# Shaping a minibinder against a bacterial YbhB/YbcL protein

A lone tryptophan sits on a strand in a binding site built mostly from loops, which also display a phenylalanine, several prolines and scattered charges. The site belongs to our target, a bacterial Raf kinase inhibitor-like protein of the YbhB/YbcL family.

Target sequence: MYVTSKGIKEDGYYEDKYGFKGSAENNYSVPFEIHDAPEGTVSFVVFLEDRDAVPPTGFSWIHWTIANLKRTEVKENESRKATDFVEGVNSDCSKLVGKSREEATGFTGFAPPDAPHEYELRVYALDTELDLEPGFYLNELFKAMRGHVIGHSTLYGKYSNK

Starting minibinder: GDEELDEKAKEVEEDMKSKYMQDSETAREAKALHDQKLAQYRRLKAAGDPQADTVKRQVQFLYTVLKQKNRELGLKAKRAEAQ

Predicted starting complex, target first:
């Protein structure tokens, strides 16, 4: 199983529109496609994170979580618009940004403060659907998927505010 | 360099003059933390402390938080005026 994104240029950088430099509201979600999913896959989990956020914030930054994705292509700007998968809360819910849980449910765009950051789009293939509500927390996601993961892959992409 | 941080601090001061930023508790909290971290950075740098780099990254992050809040709150204010 592997993942691709038409939003990543040949140099490995996401296009401007997926982050602060190219989007005023900074919520224009990335596209991706899942290839060669294992036989027996019922649904996908997606976890987009920024581990390069640890030095400036103290945590890995959650940019997007998805549960119960049942298709292999997600187009750009589907966050908060698609009705066929469930989205979790991102790190904008933290006191550092201060959005409500409802406002922080879905994708939050890239805004690396100092240098290019490398973003990790983790995809898990599951043998089941998960019983999760919109706005689920990351710990609830990982507890629910325990014992159900039959495949995984990570797509790396960079973003620069410069 | 530090000239860039100083310029960005002036931008934050200017952005905080708007009513929509002043009325936002989270913007005021982010501003206070930004200023605290900037002062900390200047002390650490003057002392030659290698922790200055870590604090500089925190200042830069809080700057991006404040810029994003200014954009979002400004858009909300414009939409409210149009109704």
């Amino acid at each position: 199983m592997y993942v691709t994104s038409k939003g990543i240029k040949e140099d490995g950088y996401y296009e401007d529109k997926y982050g602060f430099k190219g989007s005023a509201e900074n919520n224009y979600s990335v596209p991706f496609e899942i290839h060669d999913a294992p036989e027996g896959t019922v649904s996908f989990v997606v976890f987009l994170e920024d581990r390069d956020a640890v030095p400036p914030t103290g945590f890995s930054w959650i940019h997007w979580t998805i549960a119960n994705l049942k298709r292999t292509e997600v187009k750009e700007n589907e966050s908060r618009k698609a009705t066929d998968f469930v989205e979790g809360v991102n790190s904008d819910c933290s006191k550092l940004v201060g959005k409500s849980r409802e406002e922080a449910t879905g994708f939050t765009g890239f805004a690396p403060p100092d240098a290019p950051h490398e973003y990790e789009l983790r995809v898990y293939a599951l043998d089941t659907e998960l019983d999760l509500e919109p706005g689920f927390y990351l710990n609830e996601l990982f507890k629910a998927m325990r014992g159900h993961v039959i495949g995984h892959s990570t797509l790396y992409g960079k973003y620069s505010n410069k | 360099g530090d000239e860039e941080l100083d310029e960005k601090a002036k931008e934050v001061e200017e952005d905080m003059k708007s009513k929509y930023m002043q009325d936002s508790e989270t913007a005021r909290e982010a501003k206070a933390l930004h200023d605290q971290k900037l002062a900390q950075y200047r002390r650490l740098k003057a002392a030659g402390d290698p922790q200055a780099d870590t604090v500089k990254r925190q200042v830069q992050f809080l700057y991006t938080v404040l810029k994003q809040k200014n954009r979002e709150l400004g858009l909300k204010a414009k939409r409210a005026e149009a109704q």

The 83-residue binder meets the target mainly through helix 4. Each mutant is built on the current lead, the best design so far, and compared with it. All structures and outcomes here are computed predictions about the interface, not measurements.

## The arginines of helix 4

What happens when the binder takes R57→Q and R71→Y together? The modelled interface deteriorates sharply. In the starting design, R57 lies against target P55 and P56 and forms a salt bridge with D114, while R71 rests on target F20 and A24 and hydrogen-bonds to the F20 backbone. The mutant cannot be placed reliably, and neither swap can be blamed alone.

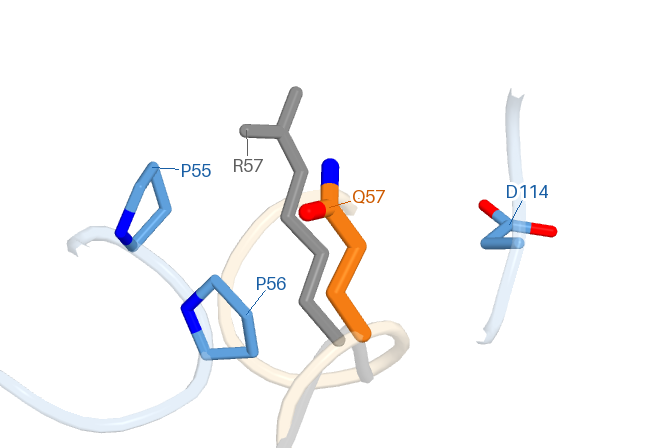
Binder R57→Q beside target P55, P56 and D114, with the old side chain gray, the new one orange and target residues blue. Here and below, any dashes link polar atoms that lie close in one sampled model; the text follows the consensus of the predictions, so the two can differ.

What does R71→W do by itself? Again the modelled interface deteriorates severely, leaving no dependable binding arrangement. Tryptophan offers a broad nonpolar face, but probably cannot reproduce the way arginine both lies along target F20 and reaches its backbone.

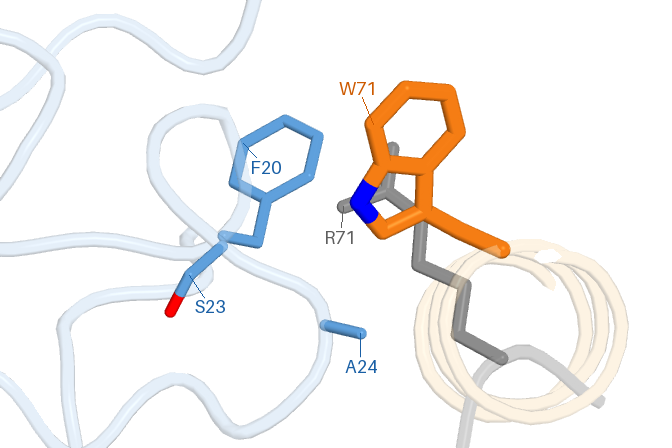
Binder R71→W with target F20, S23 and A24.

How do the branched side chains of R71→I and K76→V fare? They make the modelled interface deteriorate greatly, and the binder's position becomes uncertain. Isoleucine cannot donate R71's hydrogen bond, and valine cannot keep K76's salt bridge with target E103. Either loss could contribute.

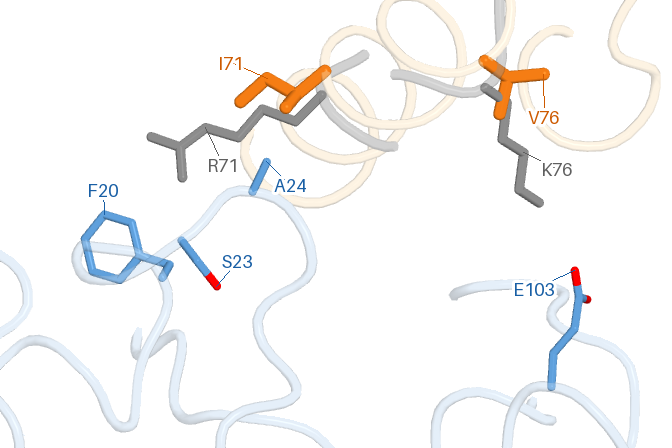
Binder R71→I and K76→V with target F20, S23, A24 and E103.

## Along the target loop from F20 to N26

Suppose T64→R is paired with Q68→N? The modelled interface holds about level, so the starting design remains the current lead. Binder position 64 leaves target P113 to meet F20 and A111 and hydrogen-bond to the N161 backbone. The shorter N68 only grazes target F20 and A111, giving up glutamine's bond to the E25 backbone. Gains and losses may cancel.

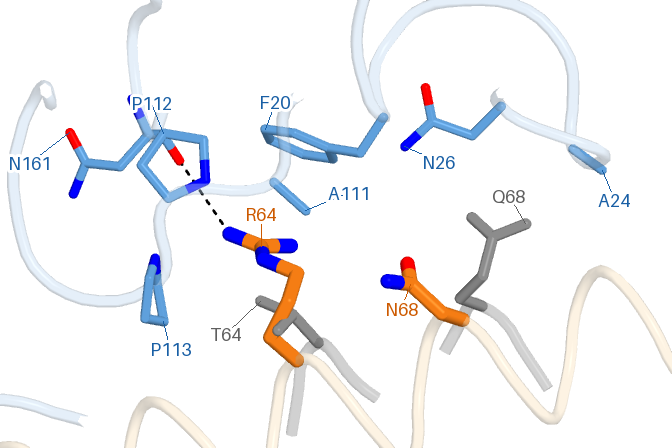
Binder T64→R and Q68→N among target F20, A111, P113 and N161.

Does R79→K, which keeps the positive charge, make a difference? The modelled interface is essentially unchanged, and the swap is not kept. Arginine forms a salt bridge with target E25, which lysine hardly reaches. Binder L75 now leans on E25, possibly compensating.

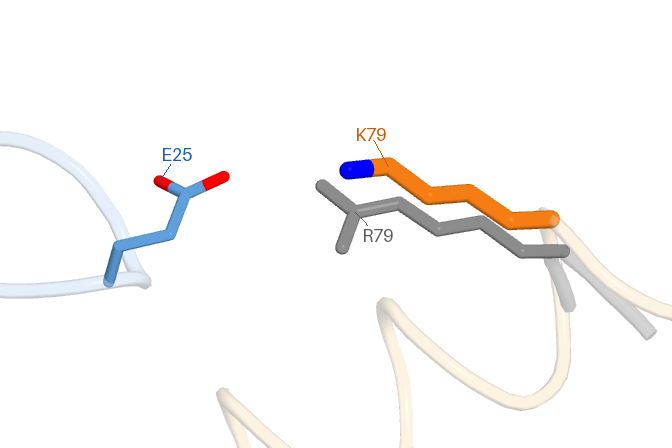
Binder R79→K next to target E25.

What about Q68→N with G74→A? Here the modelled interface deteriorates, and the mutant has no trustworthy placement. Q68 originally touches target F20 and bonds to the E25 backbone, whereas G74 has no regular partner. Shortening residue 68 may cost more without R64 nearby, although the alanine could also be responsible.

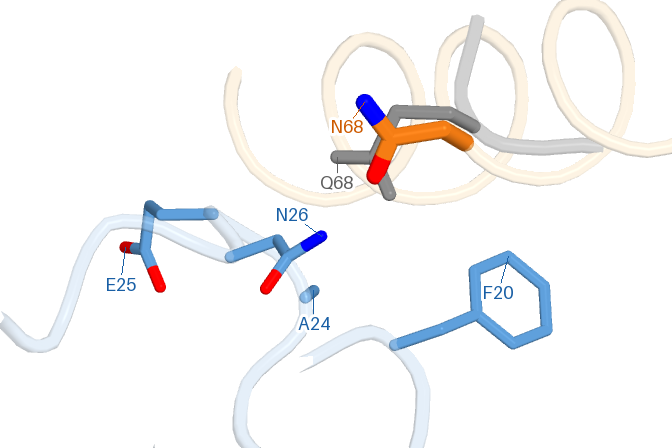
Binder Q68→N near target F20, A24, E25 and N26.

## Facing the target's prolines

What follows from two isoleucines, R57→I and Q60→I? The modelled interface stays much the same, and so neither is adopted. I57 loses the salt bridge but still touches target P56 and D114, while I60 retains P113 and lets go of D114. Nonpolar contact with the proline rings may offset the lost charge pairing.

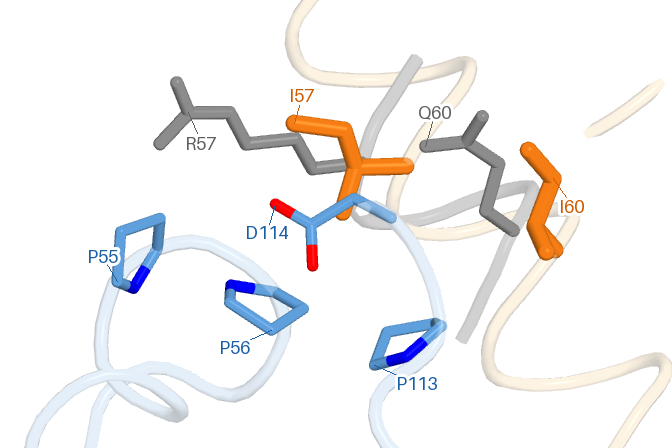
Binder R57→I and Q60→I with target P55, P56, P113 and D114.

How does the design respond to Q60→R plus K69→V? Its modelled interface deteriorates heavily, with no reliable docking. In the current lead, Q60 sits against target P113 and D114, and K69 hydrogen-bonds to the backbone of target V97. Valine's side chain cannot make that bond, and arginine may crowd position 60, but the effects cannot be separated.

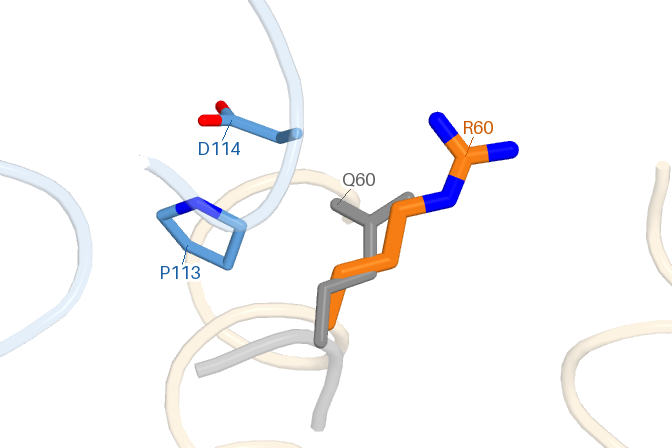
Binder Q60→R beside target P113 and D114.

And Q58→P together with V65→A? The modelled interface deteriorates. P58 preserves the contact with target P56, but A65 loses valine's hold on target V97 and only brushes L96. Proline tends to disrupt helices and alanine covers little surface, so both are plausible causes.

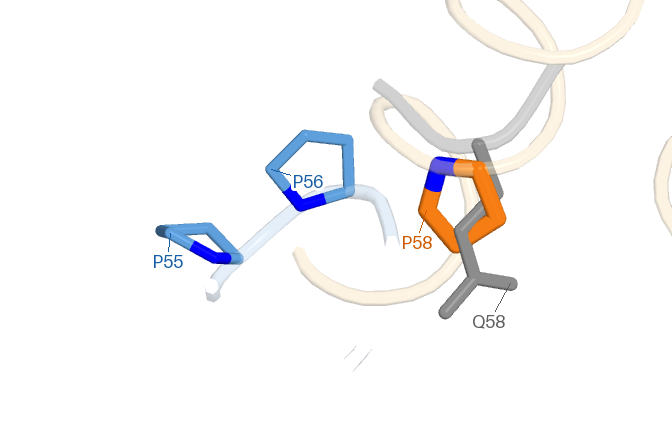
Binder Q58→P beside target P55 and P56.

## The middle of the contact helix

What comes of combining Q68→M with R71→W? The modelled interface deteriorates steeply, and no convincing arrangement emerges. Both original side chains touch target F20 and hydrogen-bond to its loop. Since R71→W is very damaging alone, this mutant says little about methionine.

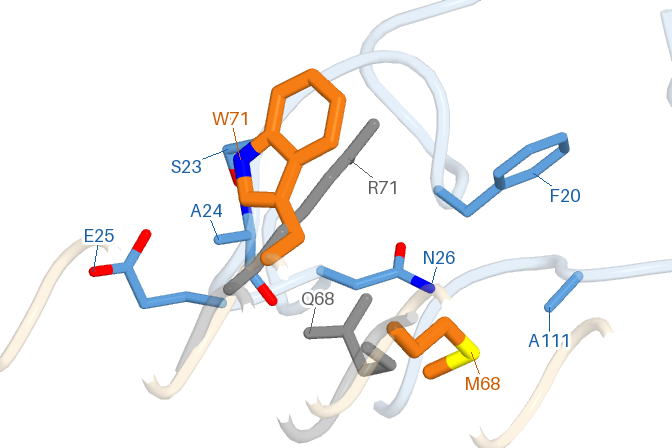
Binder Q68→M and R71→W around target F20, A24, E25 and A111.

Does the extra carbon of V65→I matter? The modelled interface scarcely shifts, and valine stays. V65 rests on target V97, whereas I65 only skims L96 and V97. Binder L33, on helix 3, gains contact with target L96, perhaps balancing the change.

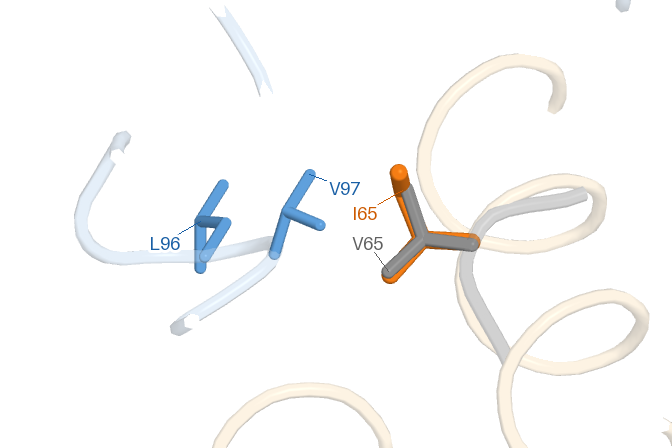
Binder V65→I with target L96 and V97.

What if F61→Y accompanies R71→A? The modelled interface deteriorates drastically, and the binder's placement is unresolved. Binder F61 normally nestles among target T57, W61, L96 and P113. Alanine removes the side chain that bonds to the target F20 backbone, which is the likelier cause given the other R71 mutants, though tyrosine's share is unknown.

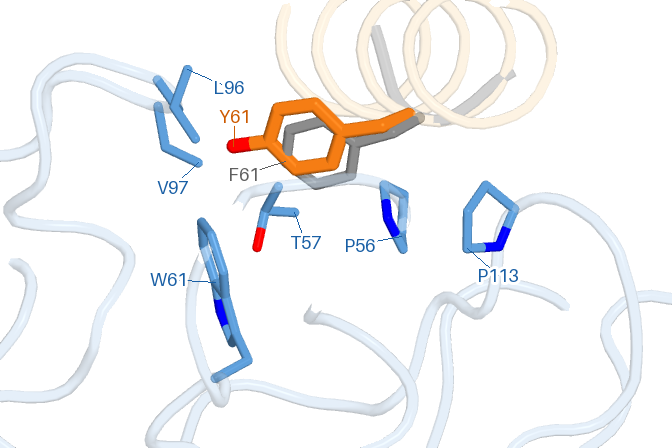
Binder F61→Y, with the mutant laid onto the current lead's pose, among target P56, T57, W61, L96 and P113.

## From the target's P56 loop across to F20

Where does the single swap Q58→R take the design? The modelled interface improves, and this mutant becomes the current lead. Glutamine lies against target P56, while arginine only lightly touches the stretch from P55 to G58. Elsewhere, binder L75 gains target A24, and R57 sits less closely against target D114. These contacts do not clearly explain the gain.

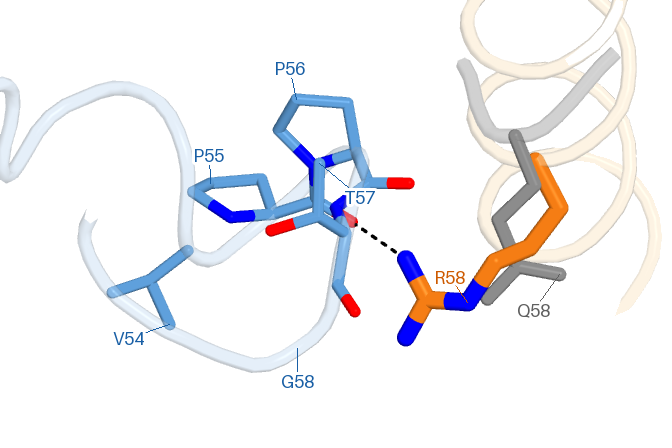
Binder Q58→R along target V54, P55, P56, T57 and G58.

With R58 in place, what do Q60→L and Q68→M bring? Together they improve the modelled interface, and both are carried forward. L60 keeps the contacts with target P113 and D114. M68 stays on target F20 but gives up the hydrogen bond that Q68 makes to target N26 in the R58 design. Nonpolar side chains that favor helices plausibly suit these proline and phenylalanine rings, though the credit belongs to the pair.

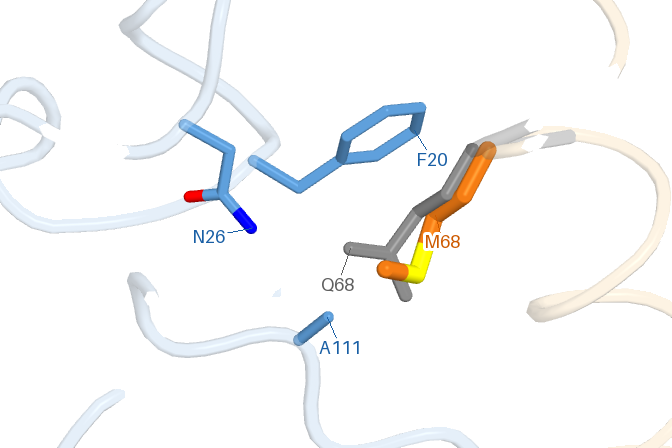
Binder Q68→M with target F20, N26 and A111.

How does F61→Y behave alongside K67→I? The modelled interface improves, and the current lead takes both swaps. Y61 touches target P56, T57, W61 and P113, just as F61 does in the preceding lead. I67 takes over lysine's contact with target F20, and binder M68 now also reaches target A111. A more hydrophobic surround for F20 may help, but neither swap is isolated. Tyrosine is evidently acceptable here, with R71 present.

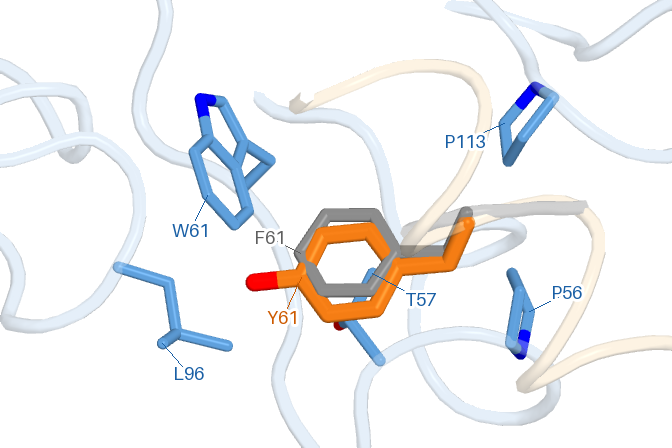
Binder F61→Y among target P56, T57, W61, L96 and P113.

What is the effect of L60→F with M68→I? The modelled interface deteriorates, so both are dropped. F60 meets target P113 and D114 as leucine does, but I68 loses target F20 and hardly reaches A111. Binder E72 gains a salt bridge with target K99 and escapes the like charge of E103, without rescuing the mutant. Isoleucine may lack methionine's reach, although phenylalanine's bulk could contribute.

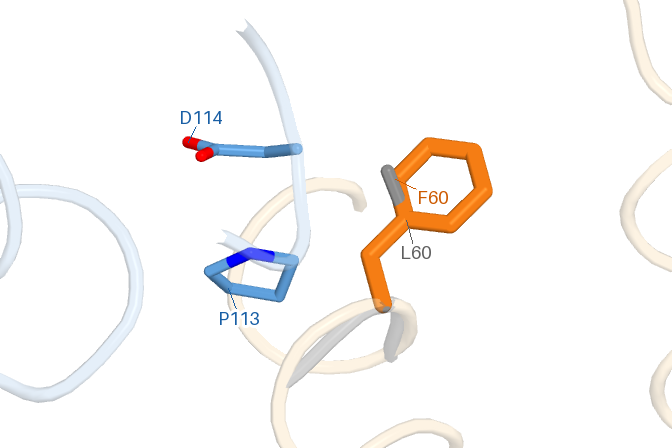
Binder L60→F against target P113 and D114.

## The whole interface

The best design overall carries Q58→R, Q60→L, F61→Y, K67→I and Q68→M. Its modelled interface improves greatly on the starting one and is predicted with confidence.

Final sequence: GDEELDEKAKEVEEDMKSKYMQDSETAREAKALHDQKLAQYRRLKAAGDPQADTVKRRVLYLYTVLIMKNRELGLKAKRAEAQ

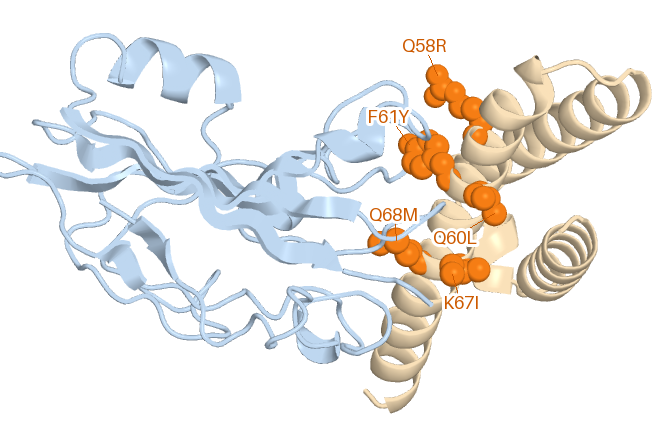
The final complex, with the target pale blue, the binder pale orange and side chains that differ from the start as orange spheres.

The predictions favor a helix with a largely nonpolar contact face. Binder position 61 suits an aromatic ring among target P56, T57, W61 and P113, with leucine at 60 beside P113. Isoleucine at 67 and the long, flexible methionine at 68 cover target F20. Support for these choices comes from paired swaps.

Around that face, the predictions favor long, positively charged side chains that reach the target's loop backbones. Binder R71 is the clearest case: it bonds to target F20, S23 and A24 in the final model, and every mutant lacking it fares far worse. In that model, binder R58 bonds to target T57, and binder K69 to target L96 and V97. Binder R57, K76 and R79 pair with target D114, E103 and E25 respectively, though the bridges at 57 and 79 appear dispensable.

Above all, the predictions argue against replacing R71. More tentatively, they discourage shorter side chains at 68, and the pairings of arginine at 60 with valine at 69 and of proline at 58 with alanine at 65.